# Side-chain substitutions in an antibody against a putative pterin-4-alpha-carbinolamine dehydratase

The antibody Fv covered a surface of a putative pterin-4-alpha-carbinolamine dehydratase formed by the N-terminal loop, the helix that follows it, a neighboring loop and part of the C-terminal helix. Charged and hydroxyl-bearing side chains dominated one end of this surface, while small nonpolar residues lay at the other, where the helices met.

Target sequence: MTERLSDTARKTVLGPLLDNGWELLGDRDAMRKTFKFKDFTEAFGWMTRAAMFAEKWDHHPEWSNTYNTVVVTLTTHDVDGLSALDAKLARKMDGL

Starting antibody: VH: QVQLVQSGAEVKKPGASVKVSCKASGYTSTDHIMHWVRQAPGQGLEWMGYIFEFLGIINYHQNFKDRVTMTRDTSISTAYMELSRLRSDDTAVYYCARDASYSGDKPKDYPWGQGTTVTVSS VL: DIVMSQSPSSLSASVGDRVTITCKSSQSYQSLLYNVDLLAWYQQKPGKSPKLLIYWASRRASGVPDRFSGSGSGTDFTLTISSLQPEDFATYYCQQYGLLLTFGQGTKLEIK

Modelled complex:
Amino acid sequence: MTERLSDTARKTVLGPLLDNGWELLGDRDAMRKTFKFKDFTEAFGWMTRAAMFAEKWDHHPEWSNTYNTVVVTLTTHDVDGLSALDAKLARKMDGL
Amino acid sequence: QVQLVQSGAEVKKPGASVKVSCKASGYTSTDHIMHWVRQAPGQGLEWMGYIFEFLGIINYHQNFKDRVTMTRDTSISTAYMELSRLRSDDTAVYYCARDASYSGDKPKDYPWGQGTTVTVSS
Amino acid sequence: DIVMSQSPSSLSASVGDRVTITCKSSQSYQSLLYNVDLLAWYQQKPGKSPKLLIYWASRRASGVPDRFSGSGSGTDFTLTISSLQPEDFATYYCQQYGLLLTFGQGTKLEIK
């Protein structure tokens, strides 16, 4: 029952996320943010905390880690686009 | 086939409050916006605000911001709009309406609630 | 403040006529993703709740007959009914959506 974000929801929900460093992808309905940390241990610890919420909500990011850098891409495959779950996880990630 | 069924008509005196309910039937998640719109007799449609409970986002029109409260009880699939300090010019039909969702290439049309008549008279 | 103005406020027409209703907004709003204008048209019959006809200025909602079409961009929009039917007697509203929802004042369509 997950749906793509409505036009109203996109403006209300994605606007603040874009202001906080998320970017929309040009070739798919998805958003991406690069997170930087002090070192690998901080990056991996952050990923572990984020993974707990991803598992709790059964909604998992496309992400990679190189040393202190984590690149996160969020989308919902079932709807081929951004859903409220993507926004929920993004907001949580911004606060960890 | 989502249907929105609203609570029955209300007659109120000035200064009172009214709480209108809007129950979703059929399958409905909390990951959508619910709007409230009113229509005074013989007048056009006036948007009051919305609630997006899934993300904890609420947005009220400036004209109602100090008098309206919008809530949802997801356990019974029901949205509520409460308007306080009623005046005679709050007499109107109050509607709940779900956002049209975008699913694939065609959005789904979600019928509005049937409307709740609120009459405010001295 | 966003203002939506519809013209005319009312009109009378016969079955089979082509009817045109215009809507002007004080500001333009577009989708973040699709470069489409966030403008809708609704139909409301007496005693009934509004029904969506057109979204994204020109796309028909599901189940809406082909005789209904929307056009325009930016701040100027038009709803056309190409061959008026008896069941089209109603009031029509344009609506700008996106961040806020603003309705036009309505156009009452009467069948002669």
């Amino acid at each position: 029952m997950t749906e793509r974000l409505s036009d109203t929801a996109r403006k209300t929900v994605l606007g603040p996320l874009l202001d906080n460093g998320w970017e929309l992808l040009g070739d798919r309905d998805a958003m991406r943010k690069t997170f930087k940390f002090k070192d690998f241990t901080e990056a991996f610890g952050w990923m572990t905390r984020a993974a707990m919420f991803a598992e709790k909500w059964d909604h998992h990011p496309e992400w990679s880690n190189t040393y202190n850098t984590v690149v996160v891409t969020l989308t919902t495959h079932d709807v081929d686009g951004l859903s409220a779950l993507d926004a929920k996880l993004a907001r949580k990630m911004d606060g960890l | 086939q989502v249907q929105l069924v609203q609570s029955g008509a209300e007659v109120k005196k000035p200064g009172a409050s009214v709480k209108v309910s809007c129950k979703a039937s059929g399958y409905t998640s909390t990951d959508h916006i619910m709007h409230w719109v009113r229509q005074a007799p013989g007048q056009g449609l006036e948007w009051m605000g919305y609630i997006f409970e899934f993300l904890g986002i609420i947005n009220y029109h400036q004209n109602f911001k100090d008098r309206v409260t919008m809530t949802r009880d997801t356990s019974i699939s029901t949205a509520y709009m409460e308007l306080s300090r009623l005046r005679s010019d709050d007499t109107a039909v109050y509607y709940c309406a779900r956002d049209a969702s975008y699913s694939g290439d065609k959005p789904k049309d979600y019928p509005w609630g049937q409307g709740t008549t609120v009459t405010v008279s001295s | 403040d966003i203002v939506m103005s519809q013209s005319p406020s009312s009109l009378s027409a016969s079955v089979g006529d082509r009817v045109t209703i215009t809507c002007k907004s004080s500001q333009s709003y577009q989708s973040l993703l699709y470069n489409v204008d966030l403008l809708a048209w609704y139909q409301q019959k007496p005693g009934k709740s509004p029904k969506l006809l057109i979204y994204w200025a020109s796309r028909r909602a599901s189940g809406v007959p082909d005789r209904f079409s929307g056009s325009g961009s930016g701040t100027d929009f038009t709803l056309t009914i190409s061959s008026l039917q008896p069941e089209d007697f109603a009031t029509y509203y344009c609506q700008q959506y996106g961040l806020l929802l603003t309705f036009g004042q309505g156009t009452k369509l009467e069948i002669k």

All structures and changes in binding described here came from computation, not from experiment. The prefixes H: and L: mark the heavy and light chains, target residues have no prefix, and numbering is sequential along each chain.

At the start, CDR-H2 lay across Thr12, Val13 and the helix bearing Ala84 and Lys88. CDR-H1 touched Thr8 and Ala9, CDR-H3 reached Glu3 and Ser6, and the light chain gathered around Asp7 and Lys11.

1. The first candidate carried H:Y27H/H:I33V/H:Y50P. H:Tyr27 had no regular target contact, H:Ile33 rested on Thr8 and Ala9, and H:Tyr50 lay against Thr8 and Thr12, hydrogen-bonding to the latter. The candidate ranked far worse than the start and could not be placed reliably on the target. Proline removes both ring and hydroxyl and restricts the backbone, making it a plausible cause, although the shorter valine may have contributed.

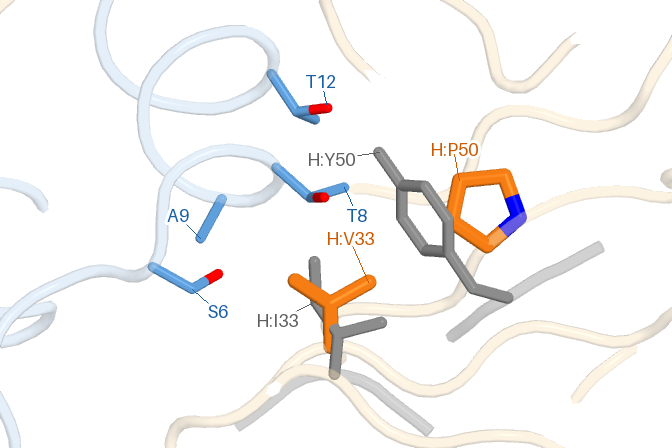
H:I33V/H:Y50P beside Ser6, Thr8, Ala9 and Thr12, with old side chains gray, new ones orange and target residues blue. Only one of the repeated predictions is pictured each time, with dashes for its possible hydrogen bonds; the description keeps to bonds found in a majority of the models.

2. In H:L55E/H:R98N, the original leucine touched Val13, Ala87 and Lys88, with a backbone hydrogen bond to Arg91, and the arginine formed a salt bridge with Glu3. The calculation strongly disfavored the pair and gave no dependable binding geometry. A carboxylate probably suited the nonpolar patch poorly, and neutral asparagine could not replace the charge facing Glu3.

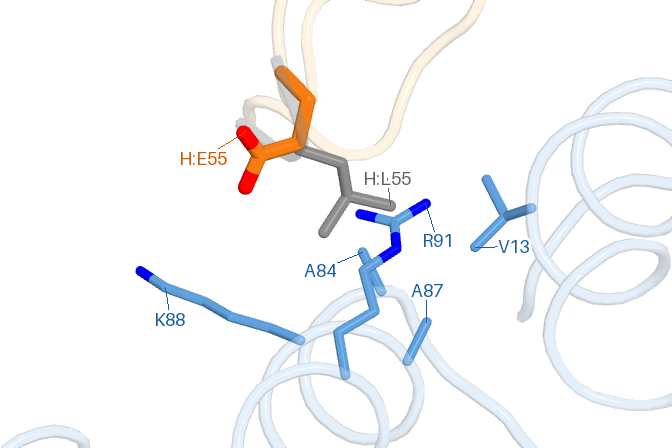
H:L55E with Val13, Ala84, Ala87, Lys88 and Arg91.

3. L:Y97I/L:L100I altered CDR-L3, where L:Tyr97 touched Asp7 and L:Leu100 made no lasting contact. This candidate ranked better and became the running best. L:Ile97 reached Thr8 as well as Asp7, while L:Ile100 stayed off the target. Elsewhere, H:Ser29 gained a hydrogen bond to the Met1 backbone and H:Ile57 left Thr12. The branched side chain may have fitted the start of the helix well, but the two substitutions were not separated.

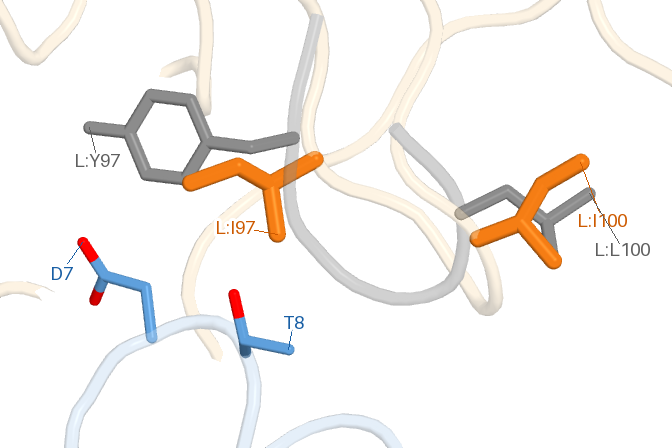
L:Y97I/L:L100I, shown with Asp7 and Thr8.

4. H:A100R/H:P107L changed CDR-H3 at an alanine that grazed Ser6 and a proline without a regular target partner. The calculation favored the pair, and both joined the running best. Neither new side chain added a contact. However, H:His32 now packed against Glu3 and hydrogen-bonded to it, and H:Ile57 reached Val13, while the H:Arg98 salt bridge and the bonds to Met1 and Arg91 disappeared. The benefit may have been indirect, perhaps through loop shape.

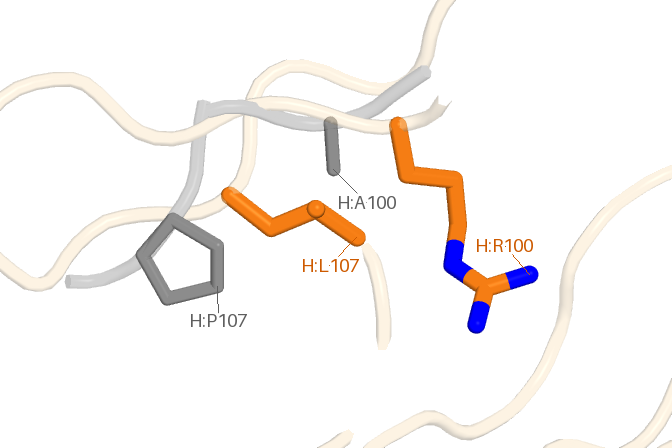
H:A100R/H:P107L, with no target residue near enough to draw.

5. H:Y50F/H:F52R replaced the tyrosine on Thr8 and Thr12 and the phenylalanine on Val13 and Ala84. The candidate ranked far below the running best, with no trustworthy model of the complex. Phenylalanine cannot make the tyrosine's hydrogen bond to Thr12, and arginine would bring charge to the nonpolar junction of the helices. Either could account for the loss.

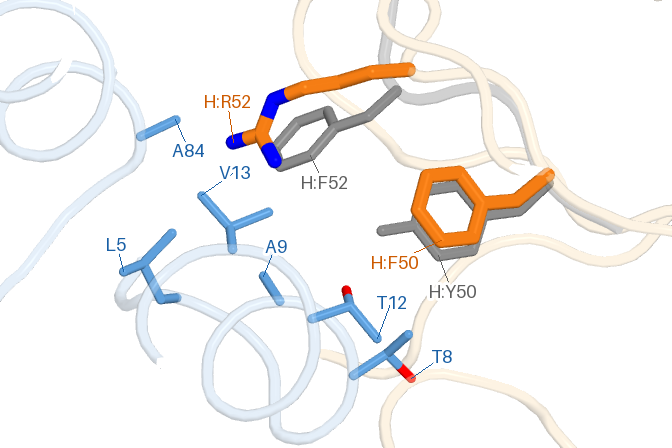
H:Y50F/H:F52R laid onto the earlier pose, near Thr8, Thr12, Val13 and Ala84.

6. Next came H:F54D/H:Y102H. H:Phe54 covered Ala84, Leu85 and Lys88, and H:Tyr102 by now lay against Asp7 and hydrogen-bonded to it. The result was heavily disfavored. H:Asp54 only brushed Ala84 and Lys88, and H:His102 scarcely reached Arg4 and Asp7. Poorer packing at both ends of the site probably outweighed the recovered salt bridge from H:Arg98 to Glu3.

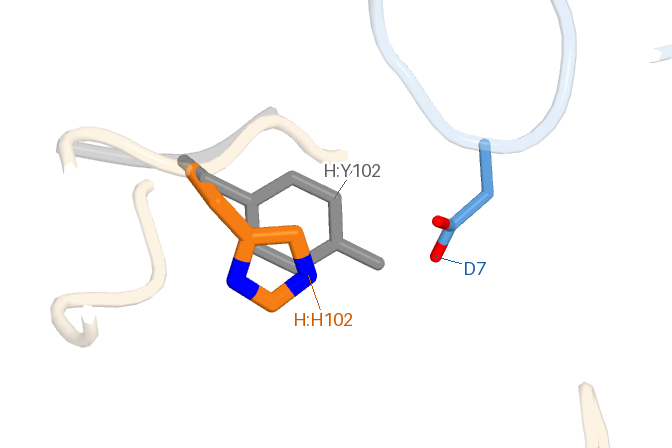
H:Y102H beside Asp7.

7. H:I33N/L:L33N put amides in place of H:Ile33, on Thr8 and Ala9, and L:Leu33, on Arg10 and Asp29. This candidate ranked far worse. H:Asn33 made only glancing contact with Ser6 and Ala9, whereas L:Asn33 touched Leu24 and hydrogen-bonded to Asp29. A new hydrogen bond must repay the cost of removing water from its partners, and this one apparently could not also offset the lost nonpolar packing.

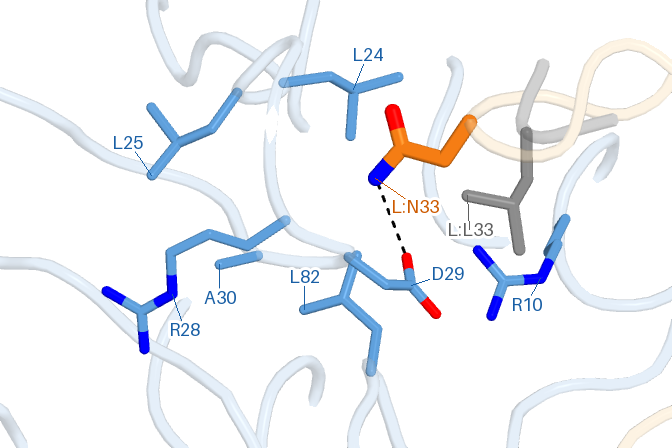
L:L33N amid target residues including Arg10, Leu24 and Asp29.

8. H:S29F/L:Q30K involved a serine that no longer held the target and a glutamine bonded through its backbone to Lys11. The ranking was essentially unchanged, so the running best stood. H:Phe29 found no stable partner, and L:Lys30 kept the bond, as expected for an interaction that does not use the side chain.

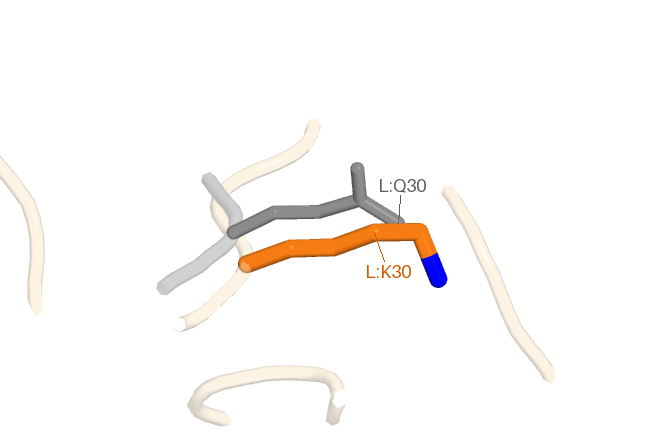
L:Q30K, with no target residue within drawing range.

9. Before H:H32N/H:I57L/H:R100G, the histidine packed against and hydrogen-bonded to Glu3, the isoleucine touched Val13 and Arg91, and the arginine skimmed Ser6. The calculation disfavored the combination. H:Asn32 retained the bond without the packing, H:Leu57 kept only Arg91, and H:Gly100 still skimmed Ser6. H:Asp31 bonded to the Glu3 backbone but also brought like charges together. Reduced packing, repulsion or a more flexible CDR-H3 could each have played a part.

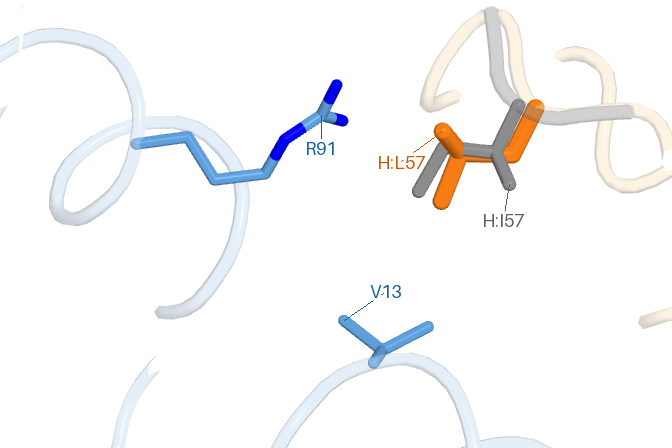
H:I57L with Val13 and Arg91.

10. H:F54Y/H:Y102R returned to the ring on Ala84, Leu85 and Lys88 and the tyrosine bonded to Asp7. The candidate ranked much worse. H:Tyr54 lost Leu85, and H:Arg102 sat near the positive Arg4 instead of pairing with Asp7. Repulsion and the missing hydrogen bond were likely contributors, a reminder that an acidic target residue may have basic neighbors.

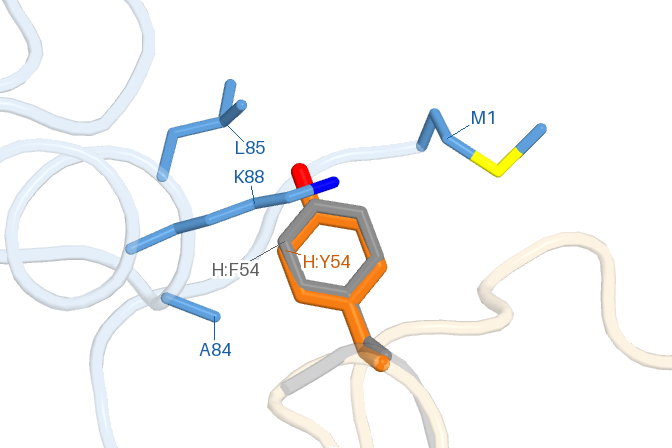
H:F54Y with Met1, Ala84, Leu85 and Lys88.

11. L:Q30K/L:I97Y changed the glutamine whose backbone held Lys11 and restored tyrosine where isoleucine now touched Asp7, Thr8 and Lys11. The candidate ranked about level with the running best and was not kept. The backbone bond persisted and L:Tyr97 touched only Asp7, while H:Phe52 gained Leu5 and Ala9. Such shifts may have compensated, but the result cautioned against crediting L:Ile97 alone for the gain in candidate 3.

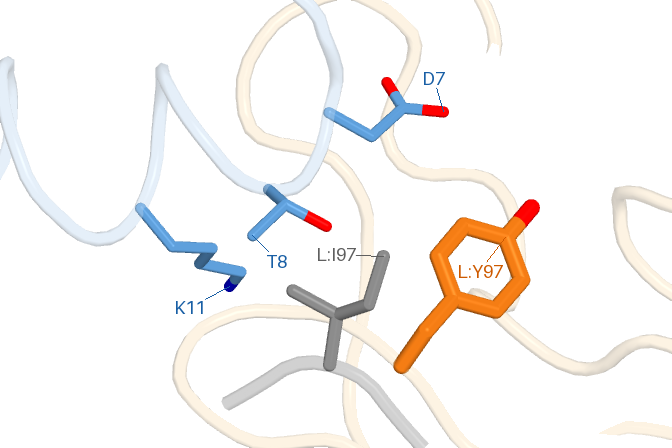
L:I97Y beside Asp7, Thr8 and Lys11.

12. H:F54D/L:Y29H exchanged the phenylalanine covering Ala84, Leu85 and Lys88 and a tyrosine resting on Lys11. It ranked worse. H:Asp54 was left with only a faint contact to Lys88. L:His29 kept the packing and added a hydrogen bond to Lys11, although the backbone bond from L:Gln30 was lost. As in candidate 6, aspartate seemed too short and polar to cover the C-terminal helix.

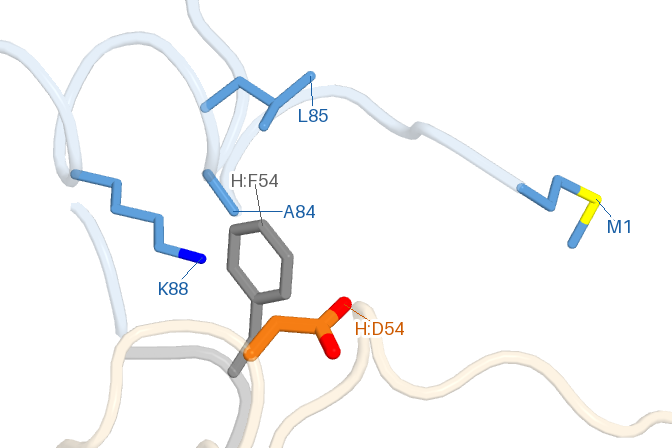
H:F54D with Met1, Ala84, Leu85 and Lys88.

13. H:S29N/H:D99Y paired a substitution at a serine free of regular contacts with one at H:Asp99, which hydrogen-bonded to Ser6 and Thr8. The calculation strongly disfavored it and left the antibody's placement uncertain. A compact carboxylate is well suited to accepting hydrogen bonds at the start of a helix, and tyrosine was probably too bulky to take its place.

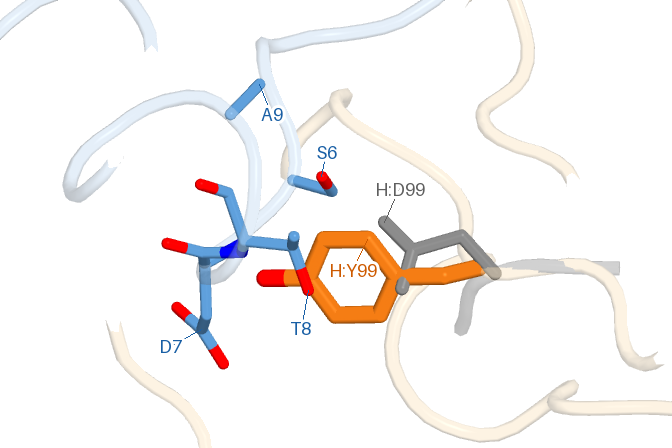
H:D99Y superimposed on the earlier pose, beside Ser6, Asp7, Thr8 and Ala9.

14. In H:D99S/H:Y102K, the outgoing aspartate bonded to Ser6 and Thr8 and the outgoing tyrosine to Asp7. This candidate ranked far worse, and no convincing complex emerged. Serine lacks the reach and charge of aspartate, so bulk may not have been the only problem at that position. Lysine also removed the ring near Arg4, leaving the separate costs unknown.

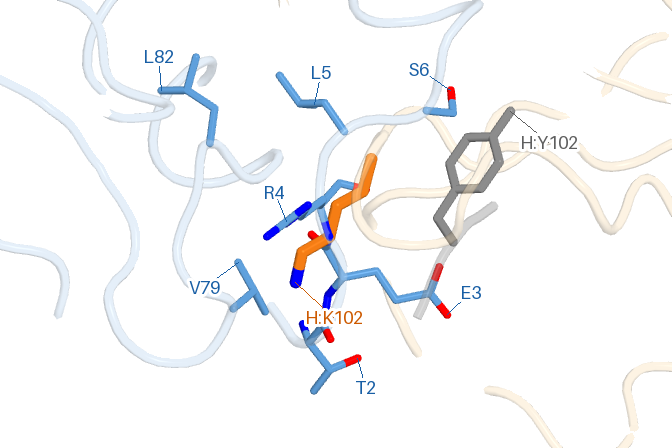
H:Y102K overlaid on the earlier pose, near residues including Glu3, Arg4, Leu5 and Ser6.

15. H:F54Y/H:R100G/L:L32I altered the ring on Ala84, Leu85 and Lys88, the arginine grazing Ser6 and a leucine just reaching Leu24. The calculation disfavored the set. H:Tyr54 kept the same partners, H:Gly100 still grazed Ser6, and L:Ile32 settled against Leu18 and Leu24, so these contacts did not explain the decline. Elsewhere, L:Leu33 lost Arg10 and L:Ile97 lost Lys11. Glycine may have loosened CDR-H3, which would also fit candidate 9.

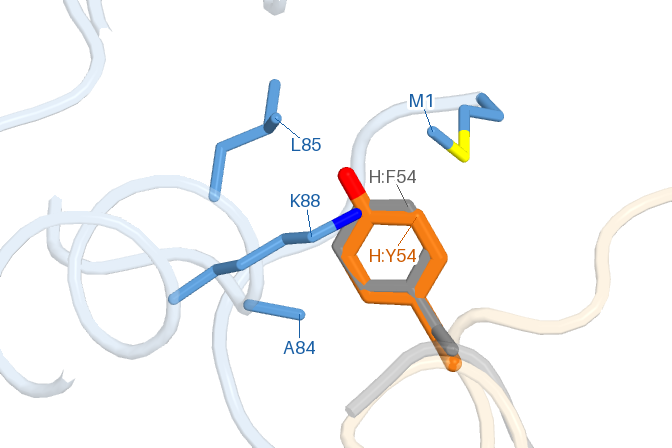
H:F54Y near Ala84, Leu85 and Lys88, with Met1 also drawn.

16. L:L38P/L:I97R/L:L101P changed a leucine on Asp7 and Lys11, the isoleucine on Asp7, Thr8 and Lys11, and a leucine at the edge of Thr8. The candidate ranked far lower. L:Pro38 kept only Asp7, L:Arg97 hardly touched Asp7 and Thr8, and L:Pro101 remained marginal. The prolines may have distorted their loops, and arginine may have been poorly accommodated near Lys11.

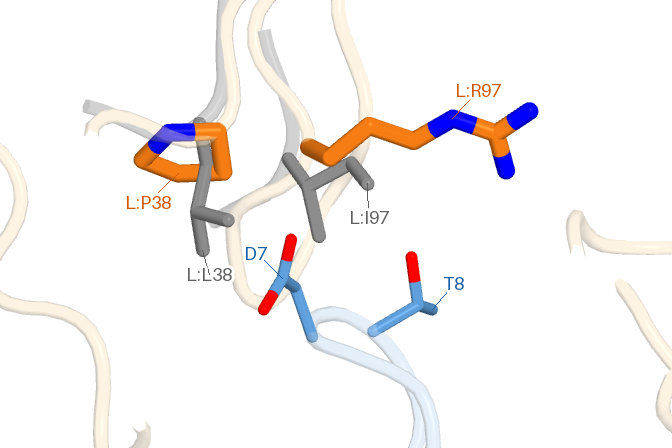
L:L38P/L:I97R with Asp7 and Thr8, the old binder laid onto the new pose.

17. H:E53P/L:Q30K/L:L39F changed the glutamine bonded through its backbone to Lys11, along with H:Glu53 and L:Leu39, which had no persistent target contacts. It ranked better and became the running best. L:Lys30 kept the bond, and H:Pro53 and L:Phe39 stayed off the target. H:Arg98 regained its salt bridge to Glu3, while H:Ser101 lost a hydrogen bond there and L:Ile97 left Thr8. Because L:Q30K had appeared in two neutral candidates, the gain may have come from proline stiffening CDR-H2 or phenylalanine supporting CDR-L1, though neither was tested alone.

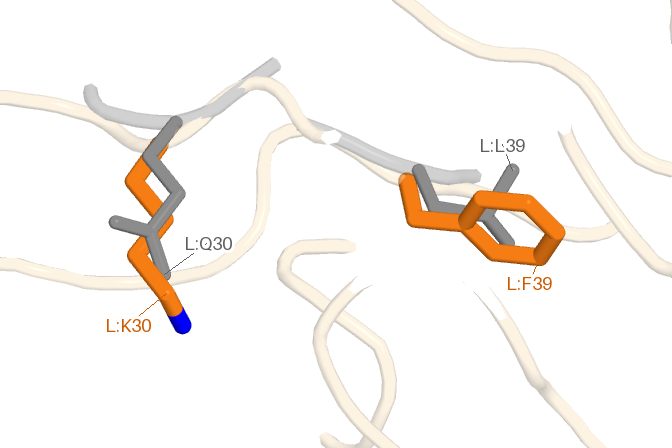
L:Q30K/L:L39F, with no target residue close enough to appear.

Candidate 17 was the best design overall and ranked far better than the start, with a confidently predicted interface. It carried H:E53P/H:A100R/H:P107L and L:Q30K/L:L39F/L:Y97I/L:L100I.

Final antibody: VH: QVQLVQSGAEVKKPGASVKVSCKASGYTSTDHIMHWVRQAPGQGLEWMGYIFPFLGIINYHQNFKDRVTMTRDTSISTAYMELSRLRSDDTAVYYCARDRSYSGDKLKDYPWGQGTTVTVSS VL: DIVMSQSPSSLSASVGDRVTITCKSSQSYKSLLYNVDLFAWYQQKPGKSPKLLIYWASRRASGVPDRFSGSGSGTDFTLTISSLQPEDFATYYCQQIGLILTFGQGTKLEIK

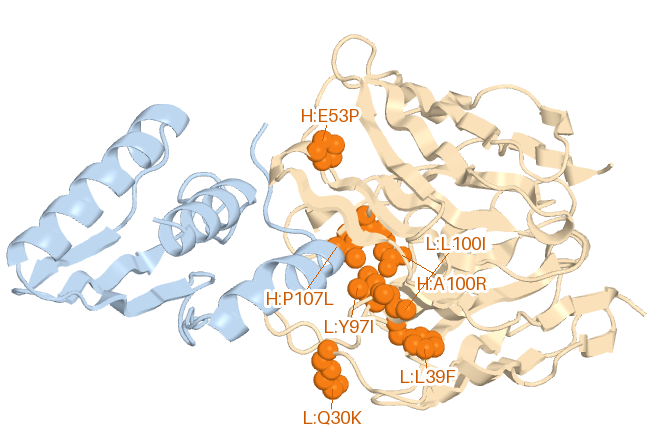
The final complex, with the target pale blue, the binder pale orange and side chains that differ from the start as orange spheres.

Against this target, the predictions favored nonpolar cover over the two helices: H:Ile33 on Thr8 and Ala9, H:Phe54 on Ala84, Leu85 and Lys88, and H:Phe52, H:Leu55 and H:Ile57 around Val13. H:Tyr50 supplied both a ring and a hydrogen bond at Thr12. At the polar end, they favored a small acid at H:Asp99 for Ser6 and Thr8, a positive charge at H:Arg98 near Glu3, and a hydrogen-bonding aromatic at H:Tyr102, which lay along Arg4 to Asp7. In the light chain, L:Trp56 and L:Tyr34, which were never varied, bonded to Asp7 and Arg4 respectively, while aliphatic L:Leu33, L:Leu38 and L:Ile97 packed around Asp7, Arg10 and Lys11. Tyrosine was also tolerated in place of L:Ile97.

The predictions disfavored candidates that put charges or amides on the nonpolar contacts, proline at packing positions or glycine in place of H:Arg100, and those that replaced H:Asp99 or H:Tyr102. Since substitutions always came in groups, these preferences remain inferences. The favored candidates preserved the central contacts and mostly changed residues beside or behind them.